# Editing a nanobody against a Sphingobacterium PqqD family protein

The nanobody covers a surface of this PqqD family protein where strands meet a short helical stretch, with hydrophobic side chains bordered by charged ones. Nothing here is measured: structures and binding effects alike are computational predictions.

Target sequence: MRTLRQDLVLRKVGDDYIMVDPGQGMVDLSKVHTLNETAAWLWENLTGKDVTVERVAGLLCERFEVTQERATSDALALIREFEVAGLFEA

Starting nanobody: EVQLVESGGGLVQAGGSLRLFCAASGFPFDATIEAWLRQAPGKRREWVALIIKSGGTDYADSVKDRFTISRDNAKNTVSLQMNSLKPEDTAIYFCARKDASGNILWGQGTQVTVSS

The predicted pose of the binder on its target:
Amino acid sequence: MRTLRQDLVLRKVGDDYIMVDPGQGMVDLSKVHTLNETAAWLWENLTGKDVTVERVAGLLCERFEVTQERATSDALALIREFEVAGLFEA
Amino acid sequence: EVQLVESGGGLVQAGGSLRLFCAASGFPFDATIEAWLRQAPGKRREWVALIIKSGGTDYADSVKDRFTISRDNAKNTVSLQMNSLKPEDTAIYFCARKDASGNILWGQGTQVTVSS
């Protein structure tokens, strides 16, 4: 079971977002990560849920006109990006 | 080796303006986030402004509407326009850049002093 960290905050910056730990502020740039609009939308729709390839692909299909194959590929990539950025609970 | 160098600091009267510059020496550093921070005497370093690769900007509440961060990709510089300066803006100002791999470069700092 993989869940997103609930202690992080999205801040909109232009057309994109940054994910910030409110306790650290933005003084420690190593803990500030950029997300595009799609990744930010997924973050909001996945909070509190088990994050699986199937769930993420389902959300992508709901929001975009994409094939199931394309949505699955994009879901895998997005989950990896969240993992690299440290956005999952330990 | 890439280094960041700040310039444009100095002494200015309250209500005045200064423009700070941050240049990278050596070859280009492809930053995802570029920022200005500052540290006043006896205080902790605080964030002032940032600009992300896509061009979006954000500011600390204390400087919003007075300061403007800009990037010149051709010159590989980032600038901070500081208007309506107040004595509480007195600090050493630092620029910093983060790349896609998470590497962070810091400048050495430039002093800004705002007299009343």
């Amino acid at each position: 079971m993989r869940t997103l960290r609930q202690d992080l905050v999205l801040r909109k910056v232009g057309d994109d977002y940054i994910m910030v730990d409110p306790g650290q502020g933005m003084v420690d740039l190593s803990k500030v990560h950029t997300l595009n609009e799609t990744a930010a939308w997924l973050w909001e729709n996945l909070t509190g849920k088990d994050v699986t390839v199937e769930r993420v692909a389902g959300l992508l299909c709901e929001r975009f006109e994409v094939t199931q194959e394309r949505a699955t590929s994009d879901a895998l990539a997005l989950i990896r990006e969240f993992e690299v950025a440290g956005l999952f609970e330990a | 080796e890439v280094q960041l160098v700040e310039s444009g600091g100095g002494l200015v009267q309250a209500g005045g303006s200064l423009r700070l510059f941050c240049a990278a020496s050596g070859f280009p550093f492809d930053a995802t986030i570029e920022a200005w921070l500052r540290q006043a005497p006896g205080k902790r370093r605080e964030w002032v402004a940032l600009i992300i690769k896509s061009g979006g900007t954000d500011y600390a509440d204390s400087v919003k509407d007075r300061f403007t961060i800009s990037r010149d990709n051709a010159k590989n510089t980032v600038s901070l326009q500081m208007n309506s300066l107040k004595p509480e803006d007195t600090a050493i100002y630092f620029c910093a850049r983060k790349d896609a791999s998470g590497n962070i470069l810091w400048g050495q700092g430039t002093q800004v002093t705002v007299s009343s």

Numbering runs sequentially along each chain rather than by an antibody scheme. Each step edits the template, the best design so far. Residues belong to the binder unless assigned to the target.

## Threonine in place of Ile104

Ile104, in CDR3, rests against target Leu29 and Ser30. The edit is predicted to be about neutral for binding, and the template stays. Threonine keeps the Leu29 contact, suggesting that a smaller branched side chain suffices.

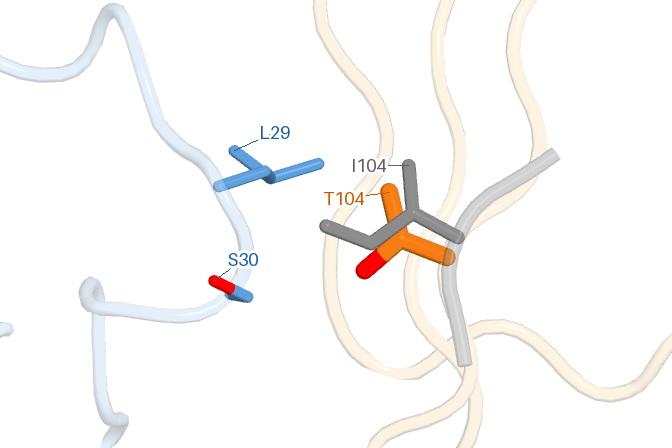
Threonine in place of Ile104 near target Leu29 and Ser30, with the old side chain gray, the new orange and target residues blue. Each close-up shows one of several predicted models, with close polar atoms joined by dashes; only those that persist from model to model count as bonds in the text.

## Phenylalanine in place of Leu50

Leu50, in CDR2, touches target Met26. With this edit included, the binder is predicted to fall far short of the template. No reliable pose emerges, so contacts cannot explain the loss; the ring may not suit this version of CDR2.

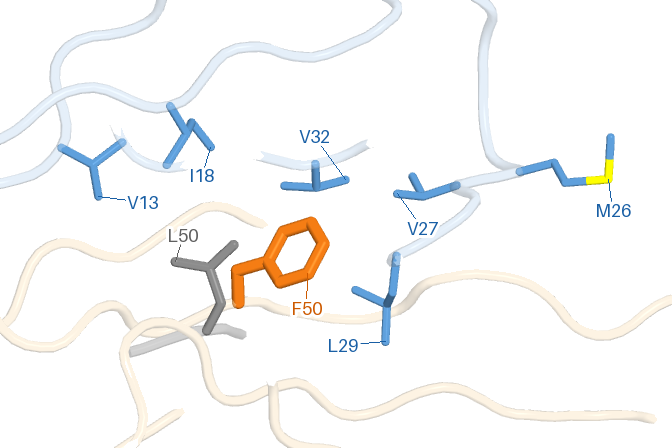
Phenylalanine in place of Leu50, with target Met26, Leu29 and Val32.

## Alanine in place of Gly56, asparagine in place of Lys98, lysine in place of Ile104

Gly56 grazes target Val13 and Gly14. Lys98 hydrogen-bonds to the backbone of target Leu29 and Val32, and Ile104 meets Leu29 and Ser30. Carrying these edits, the binder is impaired in predicted binding and is set aside.

The pose shifts. Ala56 reaches target Val13 and Lys104 forms a salt bridge with target Asp28, but Asn98 lacks the bond to Val32. The new contacts apparently fail to repay those lost.

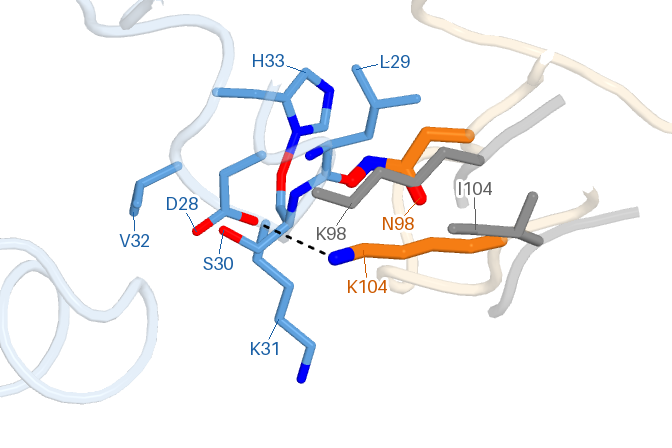
Asparagine in place of Lys98 and lysine in place of Ile104, with target Asp28, Leu29 and Val32.

## Tyrosine in place of Gly56, isoleucine in place of Thr57

Both old residues skim target Val13, and Gly56 also brushes Gly14. Modeling suggests that the pair greatly loosens binding, so the template stands. The variant finds no dependable pose. Tyrosine may crowd the target strand, though neither edit is isolated.

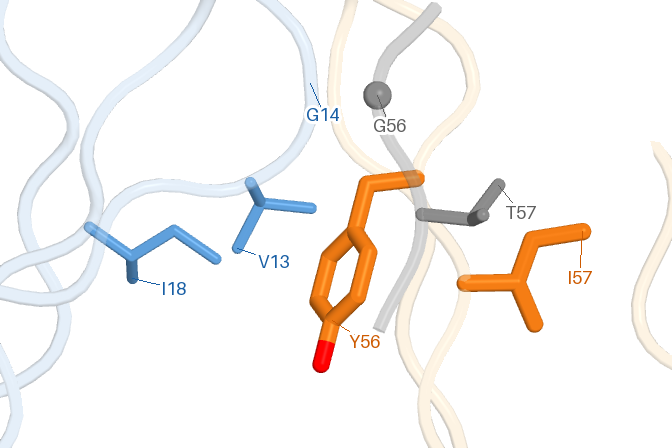
Tyrosine in place of Gly56 and isoleucine in place of Thr57, with target Val13, Gly14 and Ile18.

## Tyrosine in place of Ile52, histidine in place of Ser54, isoleucine in place of Thr57

Ile52 lies against target Val13 and Thr34, Ser54 hydrogen-bonds to target Asp16, and Thr57 is marginal. The predicted consequence is a gain in binding, and this design becomes the template.

Tyr52 spans target Val13, Asp16 and Ile18, while His54 lies along Asp15 and Asp16. The backbones of His54, Gly55 and Gly56 now hydrogen-bond to Asp16, and Leu50 moves from target Met26 to Val32. Ile57 stays peripheral. Better seating of CDR2 around the aspartate probably explains the joint gain.

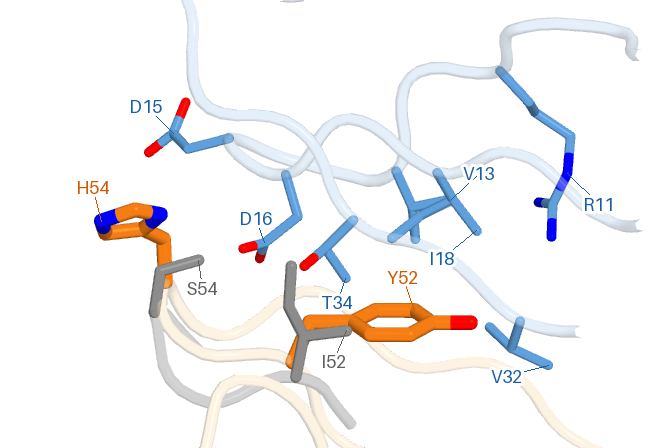
Tyrosine in place of Ile52 and histidine in place of Ser54, with target Val13, Asp15, Asp16 and Ile18.

## Valine in place of Thr32, phenylalanine in place of Leu50, leucine in place of Ile57

Thr32 and Ile57 only brush the target, while Leu50 contacts target Val32. If these edits are applied, predicted binding stays about flat, and the template is kept. Phe50 now fits against target Met26, Leu29 and Val32, perhaps because CDR2 has been reseated. Trp47 loses target Val27, which may offset the added contact.

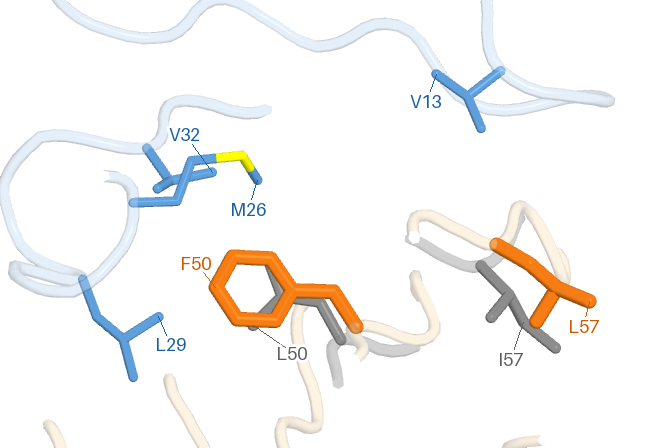
Phenylalanine in place of Leu50 and leucine in place of Ile57, with target Val13, Met26, Leu29 and Val32.

## Tryptophan in place of Leu50, arginine in place of Tyr52, valine in place of Ile104

Leu50 meets target Val32, Tyr52 covers Val13, Asp16 and Ile18, and Ile104 touches Leu29. The combination is predicted to be highly unfavorable for binding and is dropped. No trustworthy pose results. Tryptophan may be too large, or arginine ill suited to the hydrophobic strand residues.

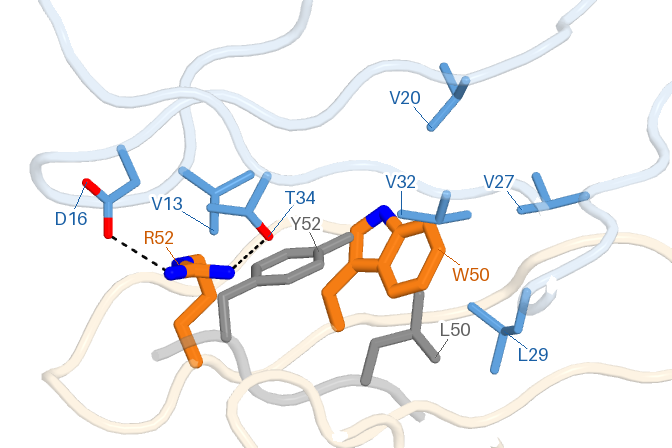
Arginine in place of Tyr52 and tryptophan in place of Leu50, with target Val13, Asp16, Leu29 and Val32.

## Isoleucine in place of Tyr52 and Asp58

Tyr52 spans the target strands, and Asp58 forms a salt bridge with target Arg11. With both edits included, the binder is expected to underperform the template, which stays. Ile52 misses target Ile18, and Ile58 trades the salt bridge for contact with target Val13 and Met26. Either loss could be responsible.

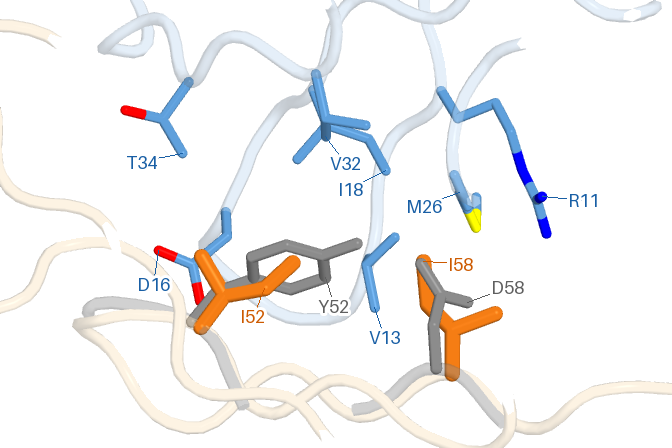
Isoleucine in place of Tyr52 and Asp58, with target Arg11, Val13, Ile18 and Met26.

## Arginine in place of His54 and Gly56

Both old residues hydrogen-bond to target Asp16 through their backbones, and His54 also touches Asp15. Carrying the arginines, the binder is severely impaired in predicted binding and is discarded. Its placement is uncertain. Although positive charge might seem to suit these aspartates, long side chains may disrupt the close backbone fit.

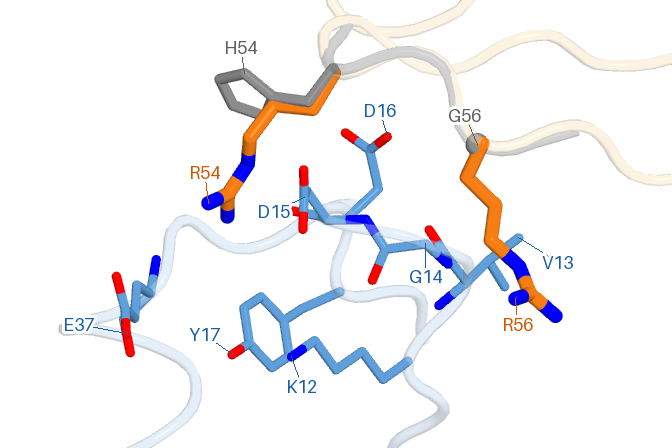
Arginine in place of His54 and Gly56, laid onto the template's pose beside target Asp15 and Asp16.

## Threonine in place of Pro28, phenylalanine in place of Leu50

Pro28, in CDR1, has no lasting target contact, and Leu50 touches target Val32. The modeled complex suggests tighter binding, and both edits enter the template.

Phe50 covers target Met26, Leu29 and Val32, while Asp58 gains Val13 and Met26, and Leu37 takes over Val27 from Trp47. Fuller hydrophobic packing is a plausible reason. Yet the same ring brought no net gain with other companions, so Thr28 may contribute despite staying clear of the target.

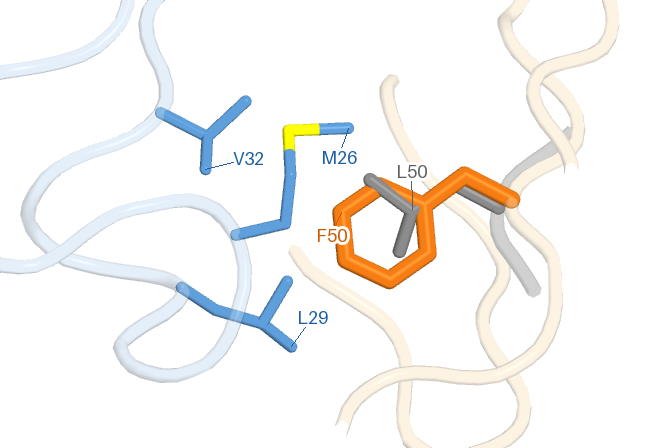
Phenylalanine in place of Leu50, with target Met26, Leu29 and Val32.

## Leucine in place of Phe50, isoleucine in place of Tyr52, serine in place of His54

The three rings together cover the target's helical patch, strands and loop aspartates. The predicted consequence of restoring the starting residues is a large loss in binding, so the rings stay.

Leu50 retains only target Met26, Ile52 loses Asp16 and Ile18, and the Gly55 and Gly56 bonds to Asp16 vanish. The rings appear to matter as a group, partly by positioning the backbone.

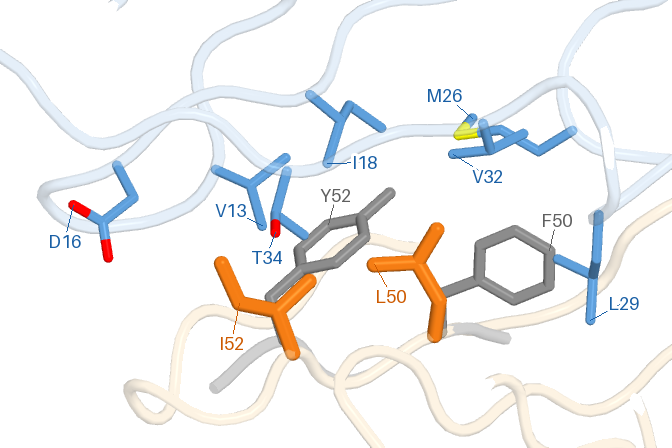
Isoleucine in place of Tyr52 and leucine in place of Phe50, with target Asp16, Ile18, Met26 and Val32.

## Valine in place of Ile33, leucine in place of Ile57, alanine in place of Ile104

Ile33 contacts target Val32 and Thr34, Ile57 grazes Val13, and Ile104 meets Leu29 and Ser30. If these edits are applied, predicted binding goes down, so the template holds. Val33 touches target Leu29 instead, Leu57 stays marginal and Ala104 loses steady contact. The shorter side chains probably leave the hydrophobic surface less well covered.

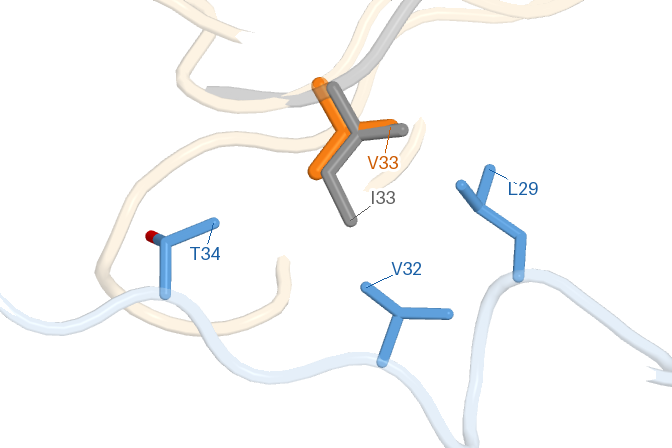
Valine in place of Ile33, with target Leu29, Val32 and Thr34.

## Isoleucine in place of Asp58, arginine in place of Ser101

Asp58 pairs with target Arg11 and touches Val13 and Met26; Ser101, in CDR3, has no steady partner. The pair is predicted to be very unfavorable for binding and is not kept.

Ile58 adds target Ile18 but gives up the salt bridge, while Arg101 remains unengaged. Both designs with Ile58 fall behind, suggesting that the charge pair matters, though neither isolates it.

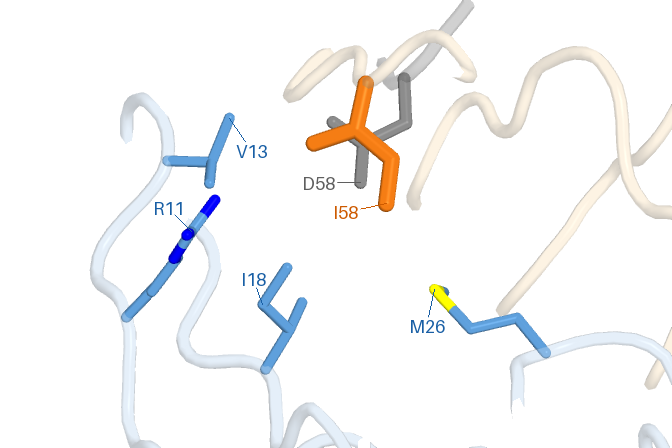
Isoleucine in place of Asp58, with target Arg11, Val13, Ile18 and Met26.

## Phenylalanine in place of Gly56

The Gly56 backbone hydrogen-bonds to target Asp16. With this edit included, the binder is expected to trail the template badly, and glycine stays. No credible pose is found. Every replacement here has accompanied a loss, and this lone edit suggests that the turn needs glycine's small size or backbone freedom.

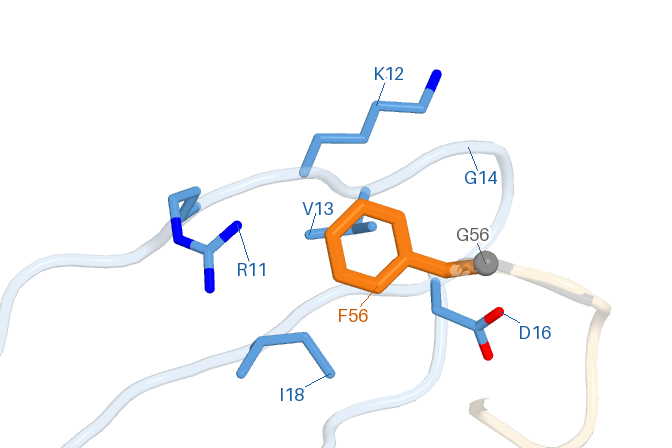
Phenylalanine in place of Gly56, laid onto the template's pose near target Val13, Gly14 and Asp16.

## Histidine in place of Phe50

Phe50 nestles among target Met26, Leu29 and Val32. Carrying histidine, the binder is greatly impaired in predicted binding, and the template stands. The pose shifts and His50 holds no steady contact. A polar ring is probably a poor match for this hydrophobic patch.

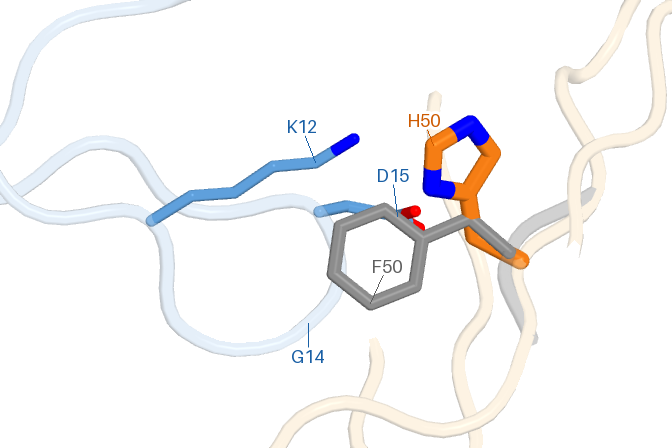
Histidine in place of Phe50, with the old binder laid onto the new pose, near target Lys12, Gly14 and Asp15.

## Phenylalanine in place of Ser101

Ser101 makes no sustained target contact. The modeled complex suggests that the edit tightens binding, and it joins the template. Phe101 also stays off the target; elsewhere, Arg45 gains target Val27 and Ala35 loses Leu29. These contacts do not readily explain the gain, which may be indirect.

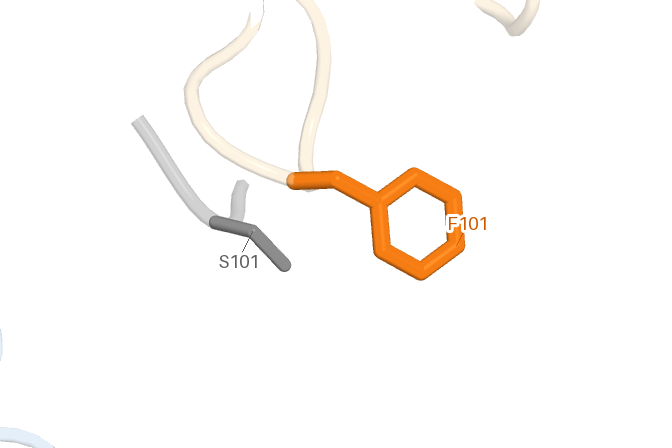
Phenylalanine in place of Ser101, with no target residue close enough to draw.

## The resulting design and the target's preferences

The best design carries Thr28, Phe50, Tyr52, His54, Ile57 and Phe101. It is predicted to bind far better than the starting nanobody, through a confidently modeled interface.

Final nanobody: EVQLVESGGGLVQAGGSLRLFCAASGFTFDATIEAWLRQAPGKRREWVAFIYKHGGIDYADSVKDRFTISRDNAKNTVSLQMNSLKPEDTAIYFCARKDAFGNILWGQGTQVTVSS

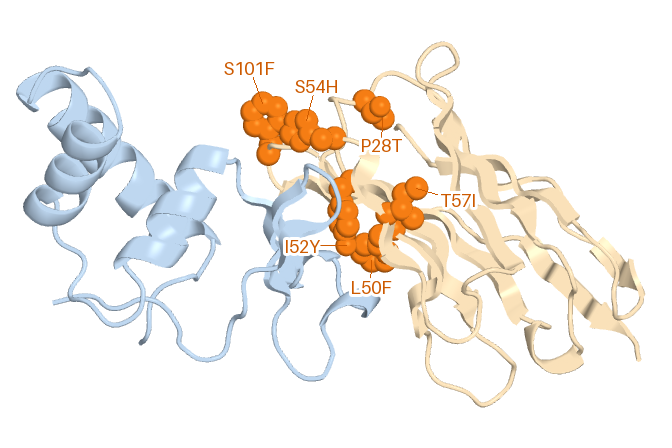
The final complex, with the target pale blue, the binder pale orange and the changed side chains as orange spheres.

The predictions favor a CDR2 that grips target Asp16 through its backbone, with His54 beside the target's loop, glycines at 55 and 56, and Tyr52 across target Val13 and Ile18. In that setting, they favor a nonpolar ring, Phe50, against target Met26, Leu29 and Val32; in the starting loop, the same ring fares very poorly.

Around this core, the favored design keeps Asp58 opposite target Arg11, Lys98 bonded to the target backbone, and hydrophobic cover from Ile33, Leu37, Trp47 and Ile104, although threonine is tolerated at 104 in the starting design. Thr28 and Phe101 are retained without a clear contact explanation.

The predictions most clearly disfavor bulk at 56 and histidine at 50. On evidence from combined edits, they also argue against removing the charge at 58, shortening 33 and 104 together, and putting arginine into CDR2.